User: Which surface of the bacterial site-specific recombinase XerD does this nanobody cover?

Target: MVTKFQKFLEKSDLSKSTVTSYVWTINHFLTQYEKIDKENLLAYKGYLIEHFKPQTVNLRLQALNKYLEFISKERLKLKFVKVQQKTSSKMLSAMQITSS

Starting nanobody: QVQLVESGGGLVRTGGSLRLSCAASGSISEFSVFKWYRQAPGLQREWIATIVSNEFTSYASSVEGRFTGSRENEETVYLYLNNLEPEDTAVYYCEVRDVIDGESYWGQGTQVTVSS

Computed backbone of the complex, before any changes:
């Protein structure tokens, strides 16, 4: 079954895998929360941060934000988390200096 | 408003099978969550299944492996009852929650009677 949200995403030139991932995220949110509101969205963001890398967290947040756009609730959009690049040898050395 | 109608209940022998249907009418979000409950005489209503999508279903331990939920579309879900036992005798209820406004709607229930 192709949902209205899925059709909306396809009109936005998103890849099929991105569309599938976004729909999955909305359904996963709904396994834990029964209403889309700011409190539940923030709680789900907290859950994502606790269990996933920042890049994955932001992918899931983008899916939620796109759904909020679809239902005309942009005021509920979630801010992304900062994504850190890989830790370099210079960064590790700096951390050792400050921690020693 | 949303109205729910359950159907498919009836009398069946131990070991038998039934398919329950829950059909919502009216305006409902495509991401609404359906749940199945049952209430045996003299007992409290018991949650037995949640259907978010065909990929996301969950079941109470008392029915897991015997009952299977599925979603045909935004407005219709099924509950397949297999290997029925006399303890499964109850009125079966469907609930749908519209995730945008948070409102829940209930059907009137359908009777399932399992004879020994």
């Amino acid at each position: 079954m192709v949902t209205k949200f899925q059709k909306f995403l396809e009109k936005s030139d998103l890849s099929k895998s991105t569309v599938t991932s976004y729909v999955w995220t909305i359904n996963h949110f709904l396994t834990q929360y029964e209403k889309i509101d700011k409190e539940n969205l923030l709680a789900y963001k907290g859950y994502l941060i606790e269990h996933f890398k920042p890049q994955t967290v932001n992918l899931r947040l983008q899916a939620l934000n796109k759904y909020l756009e679809f239902i005309s609730k942009e005021r509920l959009k979630l801010k992304f988390v900062k994504v850190q690049q890989k830790t370099s040898s210079k960064m590790l050395s700096a951390m050792q200096i400050t921690s020693s | 408003q949303v109205q729910l109608v359950e159907s498919g209940g009836g009398l069946v022998r131990t070991g038998g099978s039934l398919r329950l249907s829950c059909a919502a009418s009216g305006s409902i979000s495509e991401f609404s969550v359906f749940k199945w409950y049952r209430q045996a005489p003299g007992l409290q209503r018991e949650w037995i299944a949640t259907i978010v999508s065909n990929e996301f279903t969950s079941y109470a331990s008392s029915v897991e492996g015997r009952f299977t939920g599925s979603r045909e579309n935004e407005e219709t879900v099924y509950l397949y009852l297999n290997n029925l036992e006399p303890e499964d005798t109850a009125v079966y209820y469907c609930e749908v929650r519209d995730v945008i406004d948070g409102e829940s709607y209930w059907g009137q229930g359908t009777q399932v009677t399992v004879s020994s």

Model: It covers a largely helical patch including the target's F5, W24, N27, L30, T31, Y67 and I71, plus the loop carrying E34, K35 and I36. Numbering runs sequentially along each chain, without an antibody scheme. All structures and binding effects here are computed, not measured. Each step changes the parent, the best binder so far.

User: What do V52L and S58K do in CDR2?

Model: Predicted affinity is lower. V52 rests against the target's N27, L30 and T31. The longer leucine loses T31, which K58 only brushes.

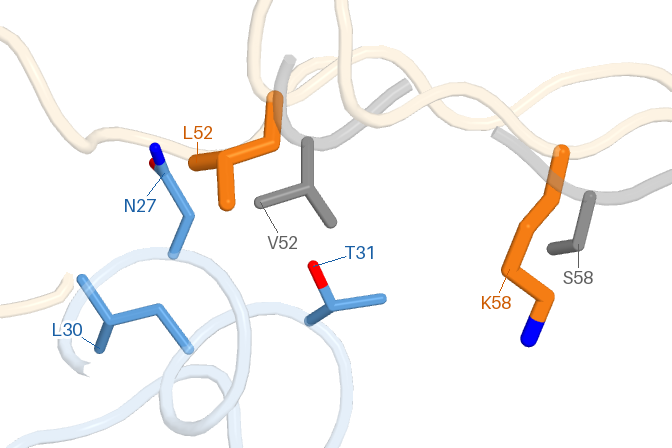
V52L and S58K near target N27, L30 and T31, with old side chains gray, new ones orange and target residues blue. In every panel, a dashed line is a polar contact in that particular model; only those that persist from model to model count as bonds in the text.

User: And V52N with R97H in CDR3?

Model: They are predicted to weaken binding greatly, leaving no reliable pose. Asparagine makes a nonpolar contact polar, and mostly neutral histidine is a poor substitute in R97's salt bridge to target E34. Either could be responsible.

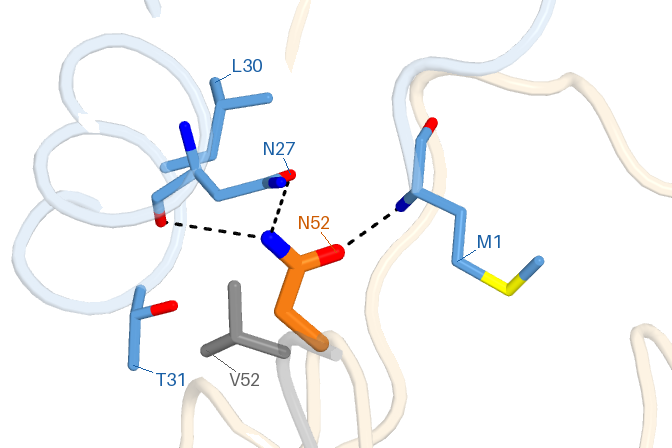
V52N beside target N27, L30 and T31.

User: What about E30V, F31L and K35N in CDR1?

Model: Predicted affinity is far lower, and the placement is uncertain. In the parent, E30 hydrogen-bonds to target T3 and the backbone of K4 and F5, F31 nestles among target F5, I26, L30 and Y67, and binder K35 pairs with target E34. This step disturbs them all at once.

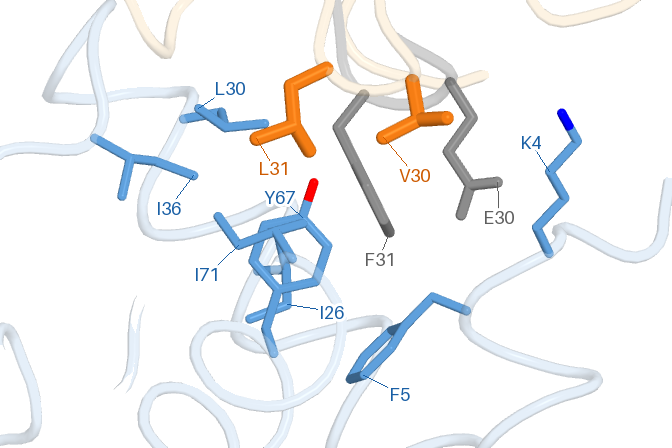
F31L and E30V, overlaid on the parent's pose, near target K4, F5, L30 and Y67.

User: Suppose V52L comes with D101N and G102A?

Model: The set is predicted to be very harmful. D101 and G102 in CDR3 only graze target K35, and without a dependable pose, contacts cannot explain the drop.

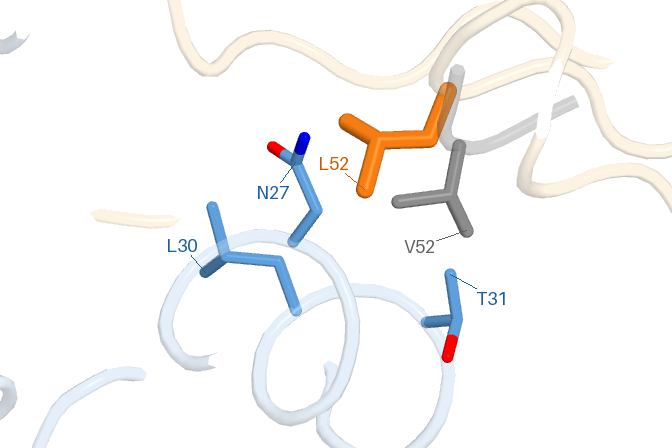
V52L next to target N27, L30 and T31.

User: How do F56D and V99L fare?

Model: Predicted affinity falls steeply, and no clear pose emerges. F56 in CDR2 lies against target W24, N27, H28 and T31, where a small, charged aspartate probably fits badly. Leucine also adds bulk where V99 in CDR3 meets target L30.

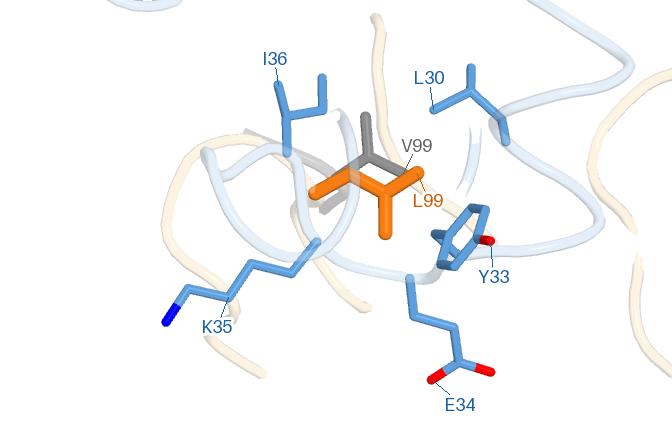
V99L beside target L30, E34, K35 and I36.

User: What happens with F31I and F56H?

Model: Binding is predicted to be much weaker, with no trustworthy pose. Both phenylalanines spread across the target, and smaller replacements may cover it less well, though their effects cannot be separated.

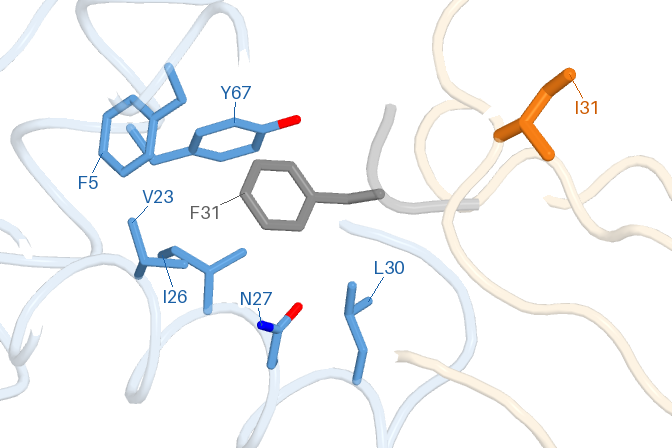
F31I, overlaid on the parent's pose, among target F5, I26, L30 and Y67.

User: And S58K alone?

Model: It is predicted to weaken binding. Serine makes no lasting contact, whereas lysine reaches target T31. However, binder F56 loses T31 and framework residue E74 loses target M1, so the new contact may come at their expense.

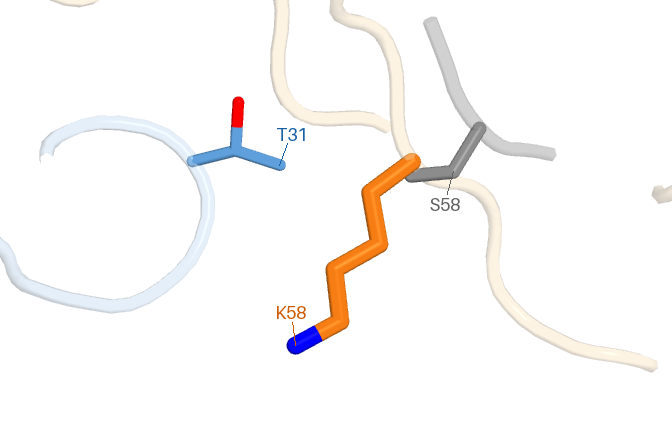
S58K next to target T31.

User: What does R97Y do?

Model: Predicted affinity is much lower. Tyrosine gives up the salt bridge to target E34, lies against target E34 and K35, and hydrogen-bonds to the I36 backbone. The binder shifts, V52 loses target N27, and V99 loses its backbone hydrogen bond to I36. Here the losses apparently outweigh the gains.

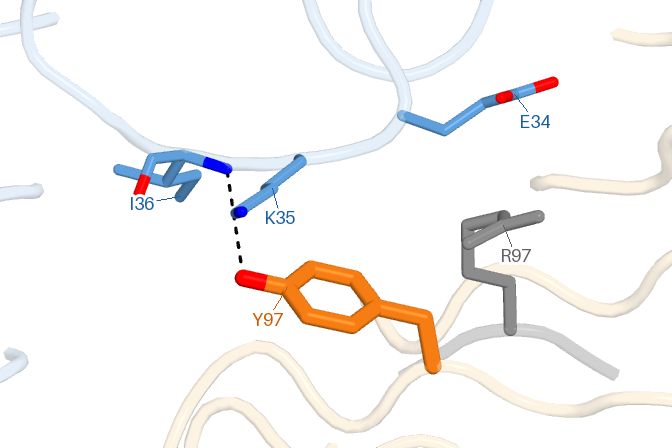
R97Y beside target E34, K35 and I36.

User: What about F56Y?

Model: This change is predicted to be very harmful, and the pose becomes unreliable. Tyrosine adds only a hydroxyl, which suggests that the site by target W24 and H28 has little tolerance for extra size or polarity.

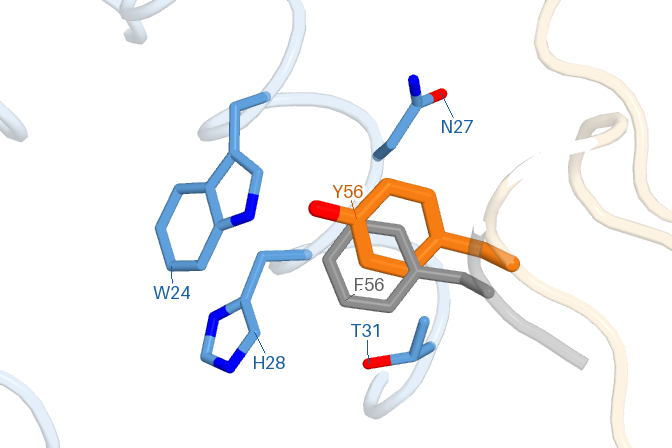
F56Y near target W24, N27, H28 and T31.

User: How about S53T, S58K and V99P together?

Model: Predicted affinity is higher, and this becomes the parent. P99 keeps the contact with target L30 and the backbone hydrogen bond to I36, and now also presses against I36. T53 in CDR2 skims target N27, and K58 skims T31. Proline may stiffen CDR3 in a useful shape, but no variant tests it alone.

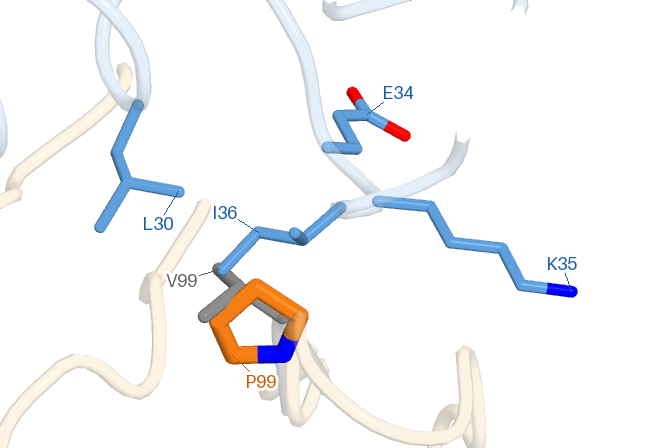
V99P beside target L30, E34, K35 and I36.

User: What follows from V52I, F56I and I100P?

Model: They are predicted to weaken binding sharply, with no convincing pose. Position 52 grows, position 56 loses its ring, and proline replaces the CDR3 isoleucine touching target I71. Any of these could spoil the fit.

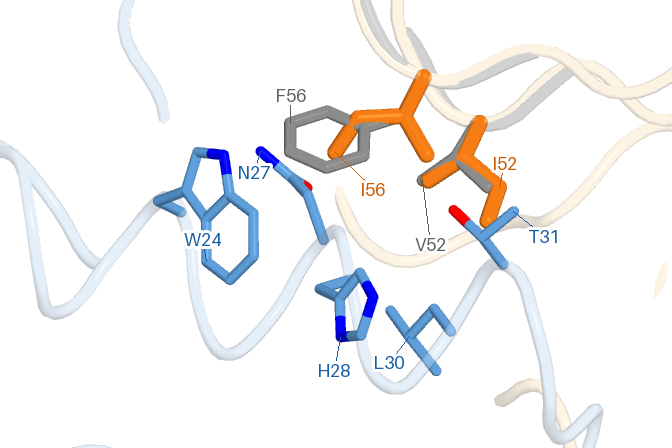
V52I and F56I, overlaid on the parent's pose, near target W24, N27, H28 and L30.

User: And F31N with D101S?

Model: The pair is predicted to be helpful and is carried forward. N31 trades the ring's broad packing for a hydrogen bond to target Y67, while S101, like the aspartate, hardly meets target K35. Binder E30 gains contacts with target M1, V2 and the T3 backbone but loses its bond to F5. This rearrangement may offset the lost packing, though neither change is isolated.

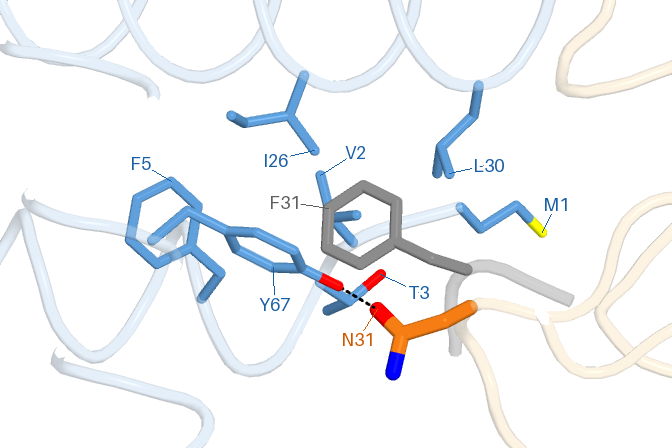
F31N near target F5, I26, L30 and Y67.

User: What do T53G, I100V and G102D give?

Model: Predicted affinity is far lower. D102 forms a salt bridge with target K35 and V100 still touches I71, but both position 53 and E30 lose their hold on target M1. An exposed salt bridge may be worth little against such losses.

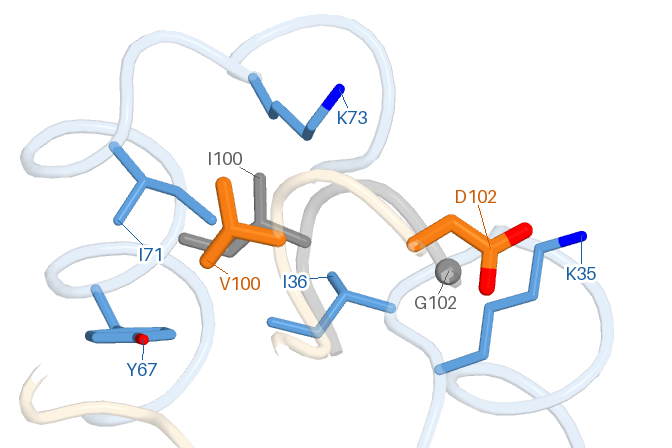
I100V and G102D near target K35, I36 and I71.

User: What about F56G?

Model: It is predicted to weaken binding greatly. Glycine abandons target W24 and H28 and only grazes N27 and T31, while binder E30 loses target V2 and T3. New contacts from T53 to target N27 and K58 to target Q32 do not appear to make up for the missing ring.

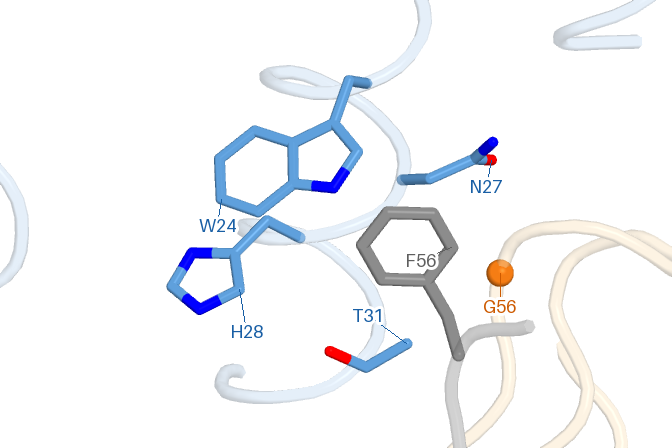
F56G beside target W24, N27, H28 and T31.

User: How do K58R and I100L compare with the parent?

Model: Predicted affinity is much lower, with no settled pose. K58 hydrogen-bonds to target Q32 in this parent, and I100 touches target I71. Both changes keep the chemical class, so shape may matter, but the contacts leave the cause open.

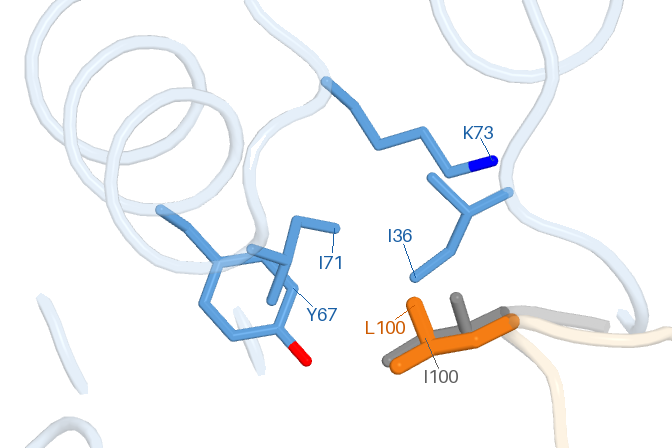
I100L near target I36, Y67, I71 and K73.

User: And E30I, K35G and F56S?

Model: Together they are predicted to be very harmful, and the pose is uncertain. They remove the glutamate that bonds to the target's N-terminal backbone, the lysine paired with target E34, and the ring against target W24, so the loss is plausibly shared.

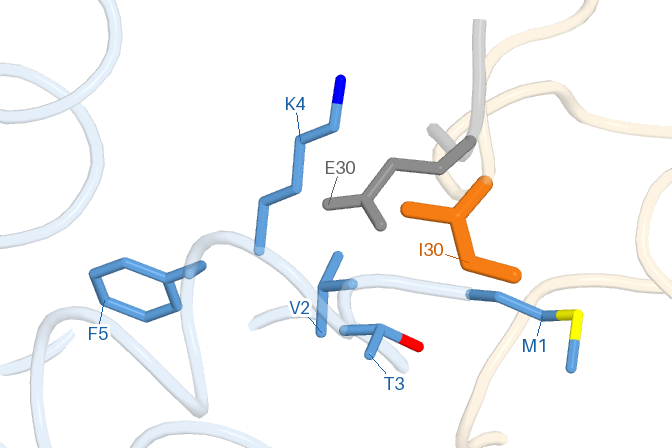
E30I, overlaid on the parent's pose, beside target M1, V2, T3, K4 and F5.

User: What does R97Y do on this parent?

Model: Here it is predicted to strengthen binding, and it is kept. As before, tyrosine exchanges the E34 salt bridge for packing on target E34 and K35 and a hydrogen bond to the I36 backbone, and the binder shifts. This time N31 settles against target Y67 and V33 against L30, while E30 regains the target F5 backbone and releases M1, V2 and the T3 backbone. The intervening changes probably let the binder accommodate the shift.

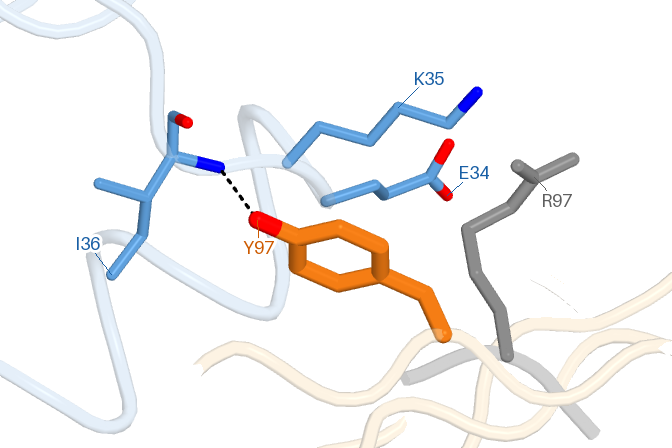
R97Y against target E34, K35 and I36.

User: Which design comes out best?

Model: The one carrying F31N, S53T, S58K, R97Y, V99P and D101S. Its predicted affinity is far higher than the starting design's, and its interface is modelled with confidence.

Best design: QVQLVESGGGLVRTGGSLRLSCAASGSISENSVFKWYRQAPGLQREWIATIVTNEFTKYASSVEGRFTGSRENEETVYLYLNNLEPEDTAVYYCEVYDPISGESYWGQGTQVTVSS

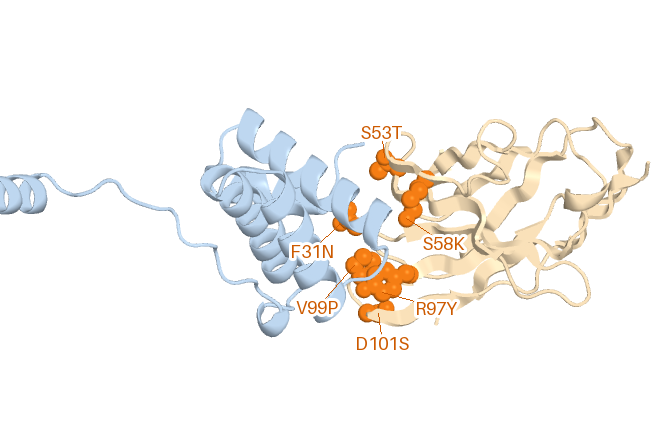
The whole complex, with the target pale blue, the binder pale orange and side chains that differ from the start as orange spheres.

User: What does this target want from a binder?

Model: The predictions favor nonpolar side chains on the helices: phenylalanine at binder position 56 against target W24, N27 and H28, valine at 52 on L30 and T31, proline at 99 on L30 and Y67, and isoleucine at 100 on I71.

Around these they favor polar partners. Binder E30 bonds to the backbone of target K4 and F5, and N31 to target Y67. Binder K35 and K58 form salt bridges with target E34, which also hydrogen-bonds to binder T50, and Y97 reaches the target I36 backbone.

The predictions argue most clearly against replacing F56, since tyrosine and glycine are each very costly alone. Changes at 30, 35, 52 and 100 also fare badly, though only in combinations. Finally, avoid transplanting K58 or Y97 in isolation: each lowers predicted affinity in the starting design, yet both belong to the best one.